# Nanobody designs against the FAD assembly factor SdhE

The target is SdhE from Hydrogenovibrio: MYQLLTPTWQILTEELQRKALANACRRGNAETEVLLKPYVSQLKNEDERILFARLLEQEDQALFEWMMDEMQAPDEFRELIRNIRRHYLQVEGSF

The starting nanobody, numbered sequentially along its chain, is: DVQLQASGGGSVQAGGSLRLSCVASQNISSFIFVGWYRQVPGSQRERVALIFARRPQYAGSVEGRFTISRDNAKNSIYLQMNNLKPEDSAVYYCRALSEYDYWGQGTQVTVSS

The two are predicted to dock like this:
Amino acid sequence: MYQLLTPTWQILTEELQRKALANACRRGNAETEVLLKPYVSQLKNEDERILFARLLEQEDQALFEWMMDEMQAPDEFRELIRNIRRHYLQVEGSF
Amino acid sequence: DVQLQASGGGSVQAGGSLRLSCVASQNISSFIFVGWYRQVPGSQRERVALIFARRPQYAGSVEGRFTISRDNAKNSIYLQMNNLKPEDSAVYYCRALSEYDYWGQGTQVTVSS
Repeated sequence: MYQLLTPTWQILTEELQRKALANACRRGNAETEVLLKPYVSQLKNEDERILFARLLEQEDQALFEWMMDEMQAPDEFRELIRNIRRHYLQVEGSF
Repeated sequence: DVQLQASGGGSVQAGGSLRLSCVASQNISSFIFVGWYRQVPGSQRERVALIFARRPQYAGSVEGRFTISRDNAKNSIYLQMNNLKPEDSAVYYCRALSEYDYWGQGTQVTVSS
């Protein structure tokens, strides 16, 4: 269980926020890390980084199930999950 | 649009083997995961085996007896089922997830004691 959106987050630079997000993608489930970590570079602004941080604060098993079926996720995360999967497919789908 | 066709089900005695096949109408190398699920009447579909991020995973009840594999050249996903038990009787569905979620029509497996 990660806590990313602490008072410390508010004083981090964009570079440090990205590093914190990348580190938080390392979880007990390697399958979710494979999908999540490449997406950090796609986050364009702080609102997107905050939403991604909120996703990363969720339970590992929930994230795994949501990556397999976004309709099980809260509405706020569904588009983000689709974008994460689409990005993964663009990187891996050229085989 | 992707279509999945499942086949290979049938009746077999306990201890026997079956091999399920699922043929995709398009290239399967770009799916996030591929897998097999099963459903007994009156129950929800349960995950049996999947390949996710190139790693196979199995339900505990089938681990060591079932093997999932894929053949990208044939656009096919397989489930080798060994040492079958009556509790393995179900309709088996293949699934592939890419941008969209695709399911096969199912194939019946019946294991008699």

All structures and outcomes here are computed predictions, and no binding has been measured.

## 1. S29->Y and F52->Y

Predicted binding strength for this design is lower than for the parent, the starting nanobody. In the parent, S29 of CDR1 grazes target F95, while F52 of CDR2 rests against target E31, L35 and F64. The variant cannot be placed reliably, so neither tyrosine can be singled out.

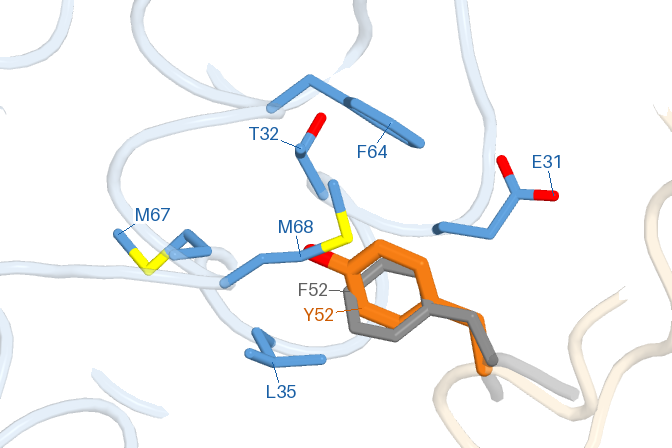
F52->Y near target E31, L35 and F64, with the old side chain gray, the new one orange and target residues blue. Each close-up shows one of several predicted models, with close polar atoms joined by dashes; the text follows the consensus of the predictions, so the two can differ.

## 2. A53->L, Q57->R and Y100->D

The modelled interface after these mutations is far more stable, and this design becomes the parent. In CDR2, L53 keeps alanine's contacts with target E31 and V34 and extends to Y88 and F95. R57 turns a hydrogen bond with target E31 into a salt bridge while staying against F64. Position 100 in CDR3 has no lasting contact before or after. Added hydrophobic burial and charge pairing probably both contribute, although neither is isolated.

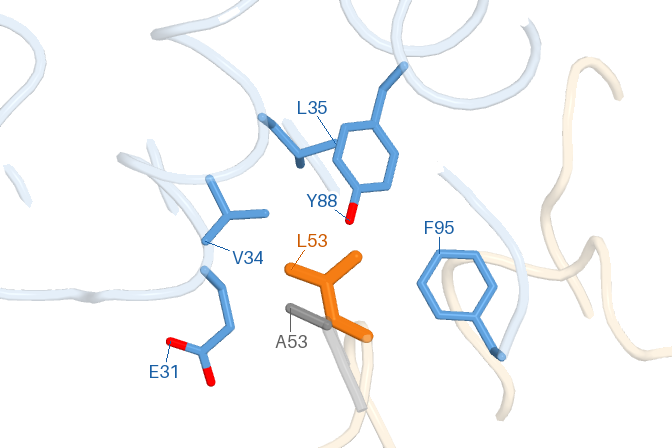
A53->L beside target E31, V34, Y88 and F95.

## 3. I32->Q, R57->V and S98->E

This variant is predicted to bind much worse. I32 in CDR1 lies against target R85, Y88, L89 and F95, of which the polar glutamine retains only L89. V57 cannot pair with target E31, and E98 in CDR3 merely brushes L89. The nanobody shifts and gains framework contacts with target D69, which apparently fail to compensate.

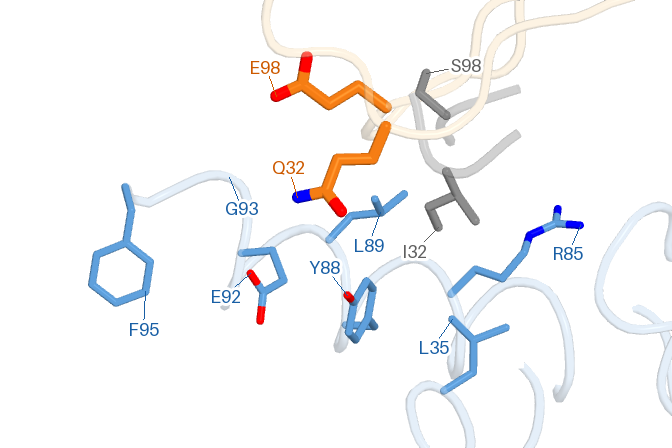
I32->Q and S98->E near target R85, Y88, L89 and F95.

## 4. L50->I, F52->L and R57->A

These CDR2 mutations seem to hurt predicted binding severely. I50 gains contact with target M68, but L52 keeps only F64 from a patch that also includes E31, L35, M67 and M68. A57 loses its hold on the target, and binder R55 takes over the salt bridge to E31. The smaller side chains at 52 and 57 probably leave this surface poorly covered.

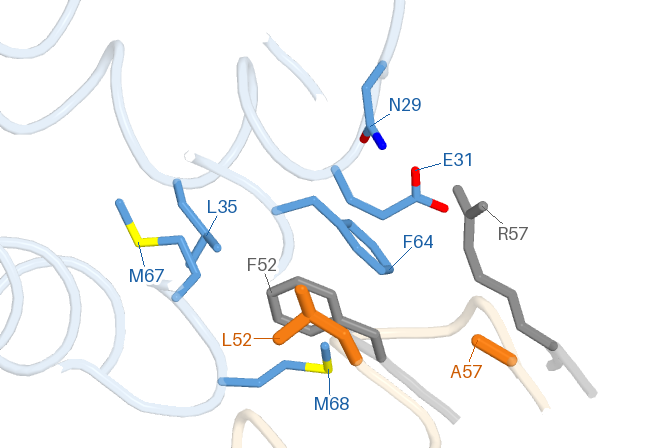
F52->L and R57->A facing target E31, L35, F64 and M68.

## 5. I28->V and S98->T

With this pair, predicted binding deteriorates. Position 28 in CDR1 stays clear of the target, and T98, like the serine, only skims target R85 and L89. The contacts do not explain the decline.

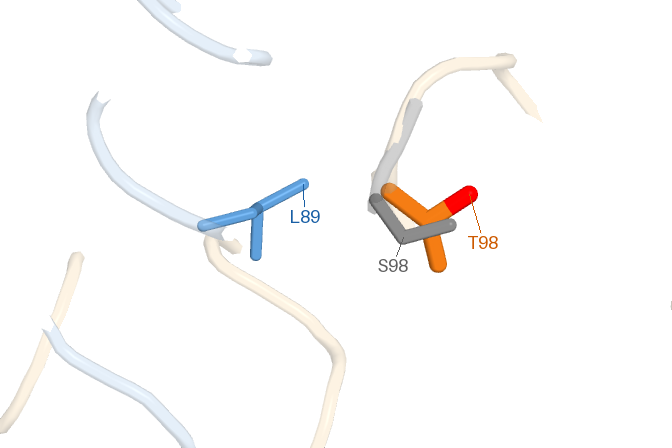
S98->T near target L89.

## 6. S29->L and S30->I

The likely effect of these CDR1 mutations is weaker modelled binding. L29 loses the parent's main-chain hydrogen bond with target F95, and I30 only grazes L89. Binder I32 and L53 also let go of F95, and R54 of S94, suggesting that the bulkier loop displaces the target's C-terminal tail.

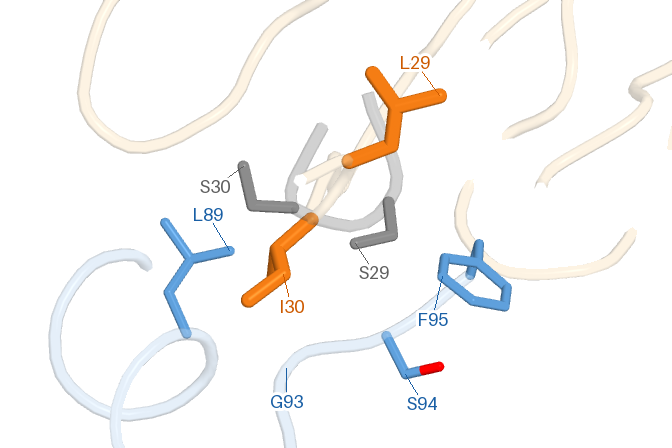
S29->L and S30->I near target L89, S94 and F95.

## 7. L53->K, R55->L and L97->F

Predicted binding strength falls far below the parent's, and no dependable pose emerges. In the parent, L53 occupies a largely hydrophobic site, R55 leans on target E31, and L97 in CDR3 lies against target M68 and R85. A buried lysine charge or a crowded phenylalanine could be responsible.

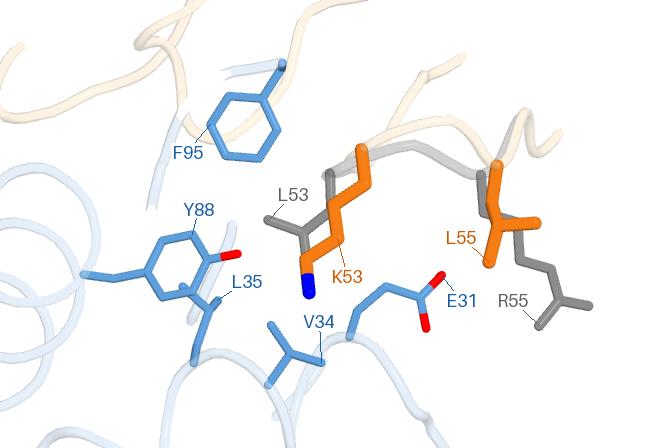
L53->K and R55->L laid onto the parent's pose, near target E31, V34 and Y88.

## 8. R54->Y and R57->K

The modelled interface is much less stable after these CDR2 mutations. Y54 gives up arginine's hydrogen bond to the target S94 backbone and its contact with F95. K57 still meets target F64 but forms no salt bridge with E31. Positive charge alone therefore seems insufficient for that pairing, which may need arginine's reach and broad guanidinium group.

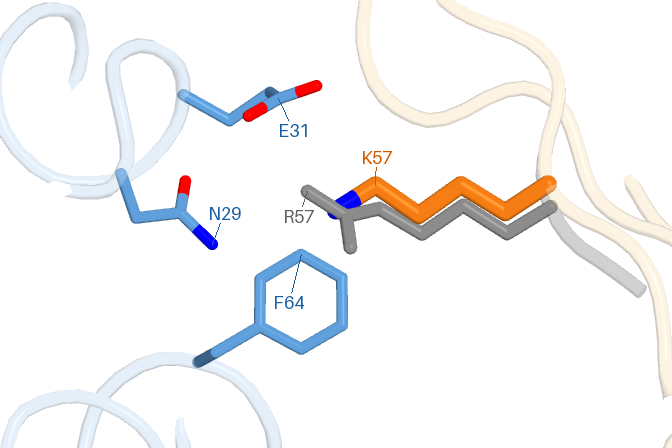
R57->K beside target E31 and F64.

## 9. S30->Y and F31->V

This CDR1 variant is expected to bind worse. Y30 reaches target G93 and S94, while position 31 exchanges a faint contact with F95 for one with L89. Meanwhile, binder I32 loses target F95, and F52 loses M67 and M68. The new tail contacts appear to be worth less than the packing given up.

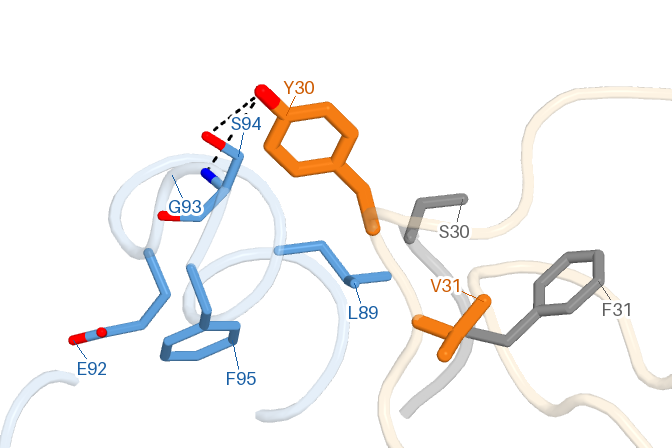
S30->Y and F31->V near target L89, G93, S94 and F95.

## 10. S29->D, S30->N and R57->V

These mutations seem to do considerable harm to predicted binding. D29 drops the main-chain bond to target F95, and N30 makes only glancing contacts. V57 keeps target F64 but loses the E31 salt bridge. Binder R55 again pairs with E31 instead, apparently without making up for the combined losses.

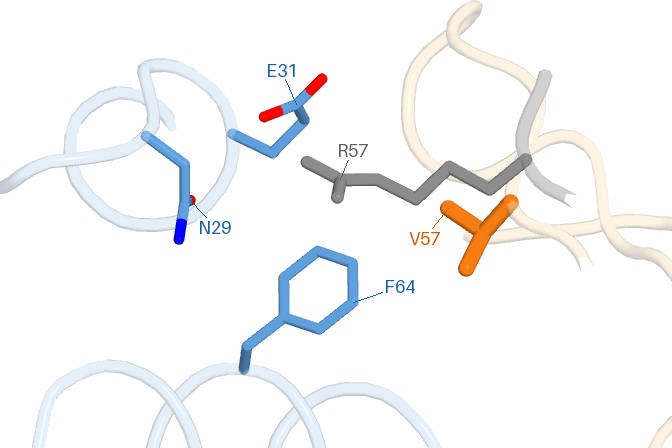
R57->V beside target E31 and F64.

## 11. S29->T, L53->W and R57->F

Here, predicted binding deteriorates sharply, and the model finds no convincing placement. Tryptophan may be too large for leucine's site between target V34 and Y88, and phenylalanine cannot form a salt bridge with E31. Any effect of T29 on the bond to target F95 is unknown.

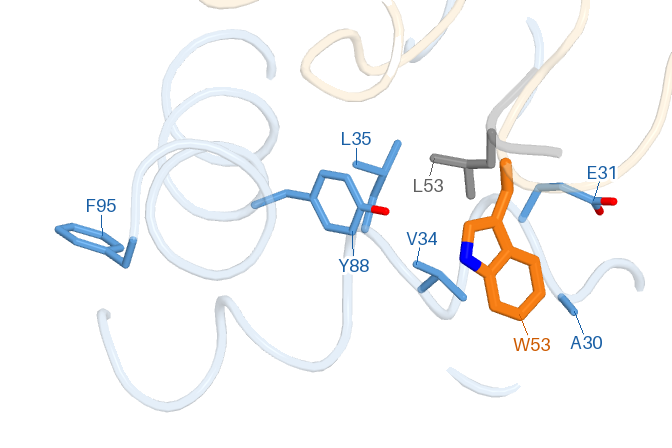
L53->W near target E31, V34, Y88 and F95.

## 12. L53->A, R54->K and R57->I

The likely effect is that computed binding gets weaker. Restoring alanine at 53 leaves only the contact with target V34. K54 bonds to the backbone of target E92 instead of S94, and I57 retains F64 without the E31 salt bridge. The result is consistent with L53 and R57 underpinning the gain in design 2.

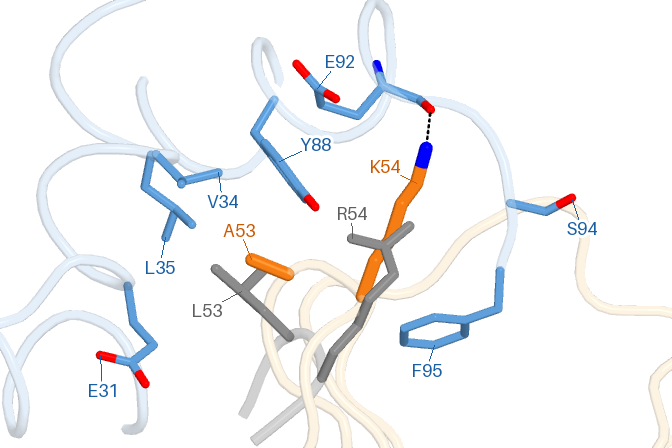
L53->A and R54->K near target V34, Y88, E92 and S94.

## 13. I28->V, F33->L and S98->T

Predicted binding strength is higher than for the parent, which this design replaces. L33 in CDR1 contacts target M68 as phenylalanine did, and V28 remains uninvolved. Binder T98 and E99 now both make backbone hydrogen bonds with target R85. Design 5 carries the other two mutations and fares worse, so F33->L makes the difference in this background. The smaller leucine may let CDR3 settle closer to the target.

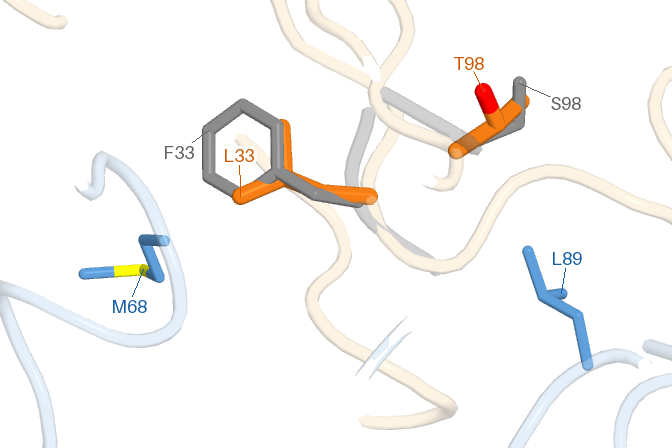
F33->L and S98->T near target M68 and L89.

## 14. S29->R, R54->P and T98->I

The modelled interface is less stable after these mutations. R29 loses the main-chain bond to target F95, and P54 abandons S94 and F95 for contact with E31. I98 rests against target L89 but lacks the backbone bond to R85. The new packing probably does not repay the lost hydrogen bonds.

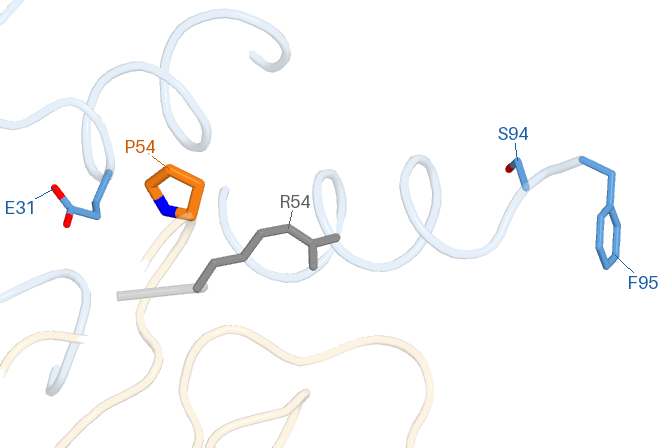
R54->P near target E31, S94 and F95.

## 15. F31->Y, L33->R and L50->T

This variant is predicted to bind far worse, and its pose is unresolved. In the parent, F31 scarcely meets target F95, whereas L33 and L50 both contact M68. Surrounding that methionine with charged and polar side chains is a plausible cause.

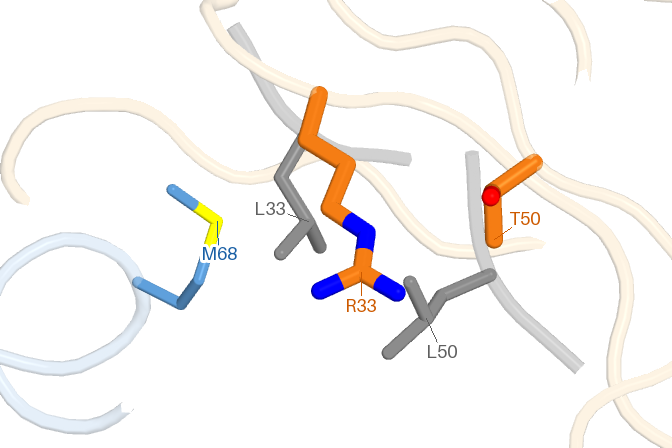
L33->R and L50->T around target M68.

## 16. V34->I and D101->T

These mutations seem to help predicted binding, and the design becomes the parent. Binder position 34 in CDR1 has no persistent target contact in either form. In CDR3, D101 sits near the like-charged target D69, so neutral threonine probably relieves repulsion, though an indirect contribution from I34 is possible. The gain comes despite binder S29 and I32 losing target F95, and binder D100 approaching target E70.

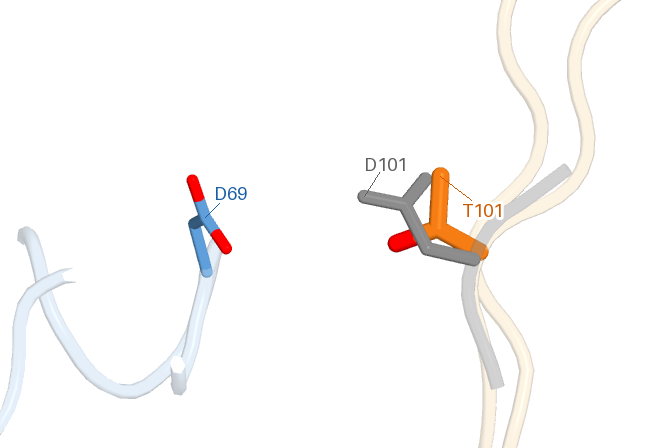
D101->T near target D69.

## 17. F52->Y and T98->V

With these mutations, predicted binding deteriorates. Y52 preserves the contacts with target E31, L35, F64 and M68, although burying its hydroxyl may carry a cost. V98, like isoleucine earlier, meets target L89 and loses the backbone bond to R85. Either mutation could account for the decline.

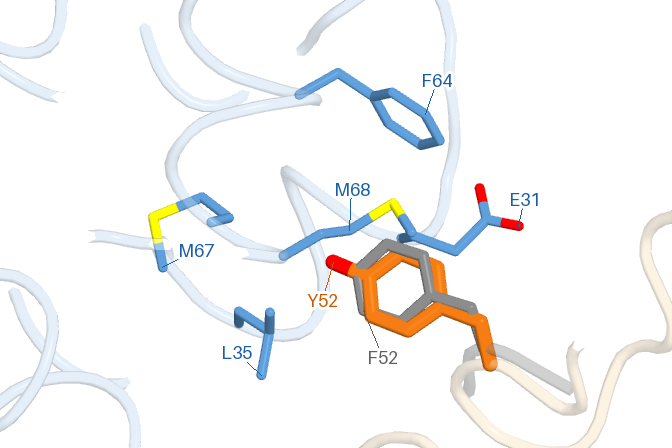
F52->Y against target E31, L35, F64 and M68.

## What the predictions favor against SdhE

Design 16 is the best overall, with a confidently modelled interface and far stronger predicted binding than the starting nanobody. It carries I28->V, F33->L, V34->I, A53->L, Q57->R, S98->T, Y100->D and D101->T.

Its sequence is: DVQLQASGGGSVQAGGSLRLSCVASQNVSSFILIGWYRQVPGSQRERVALIFLRRPRYAGSVEGRFTISRDNAKNSIYLQMNNLKPEDSAVYYCRALTEDTYWGQGTQVTVSS

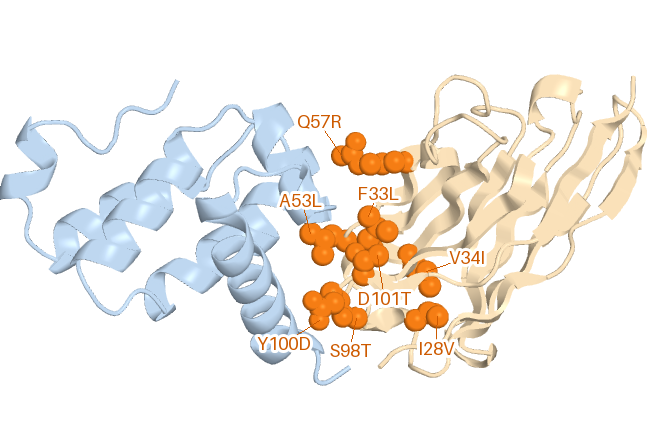
The final complex, with the target pale blue, the nanobody pale orange and the mutated side chains as orange spheres.

The predictions favor a closely fitted hydrophobic center. Binder F52 covers target L35, F64 and M68, L53 fits against V34, L35 and Y88, and I32 reaches Y88 and L89. Leucines at 33 and 97 flank target M68.

Around this center, they favor complementary charges and backbone hydrogen bonds. Binder R57 pairs with target E31, framework R47 with E65, E99 with R82 and R86, and D100 with R82. Binder R95 bonds to the target M68 backbone, and T98 and E99 engage R85. Position 101 appears better neutral, given the nearby target D69.

Designs fare worse when they replace R57 or F52, put polar side chains in the hydrophobic center, enlarge S29 or S30, or place valine or isoleucine at 98. Because these mutations always come with others, the individual preferences remain inferences.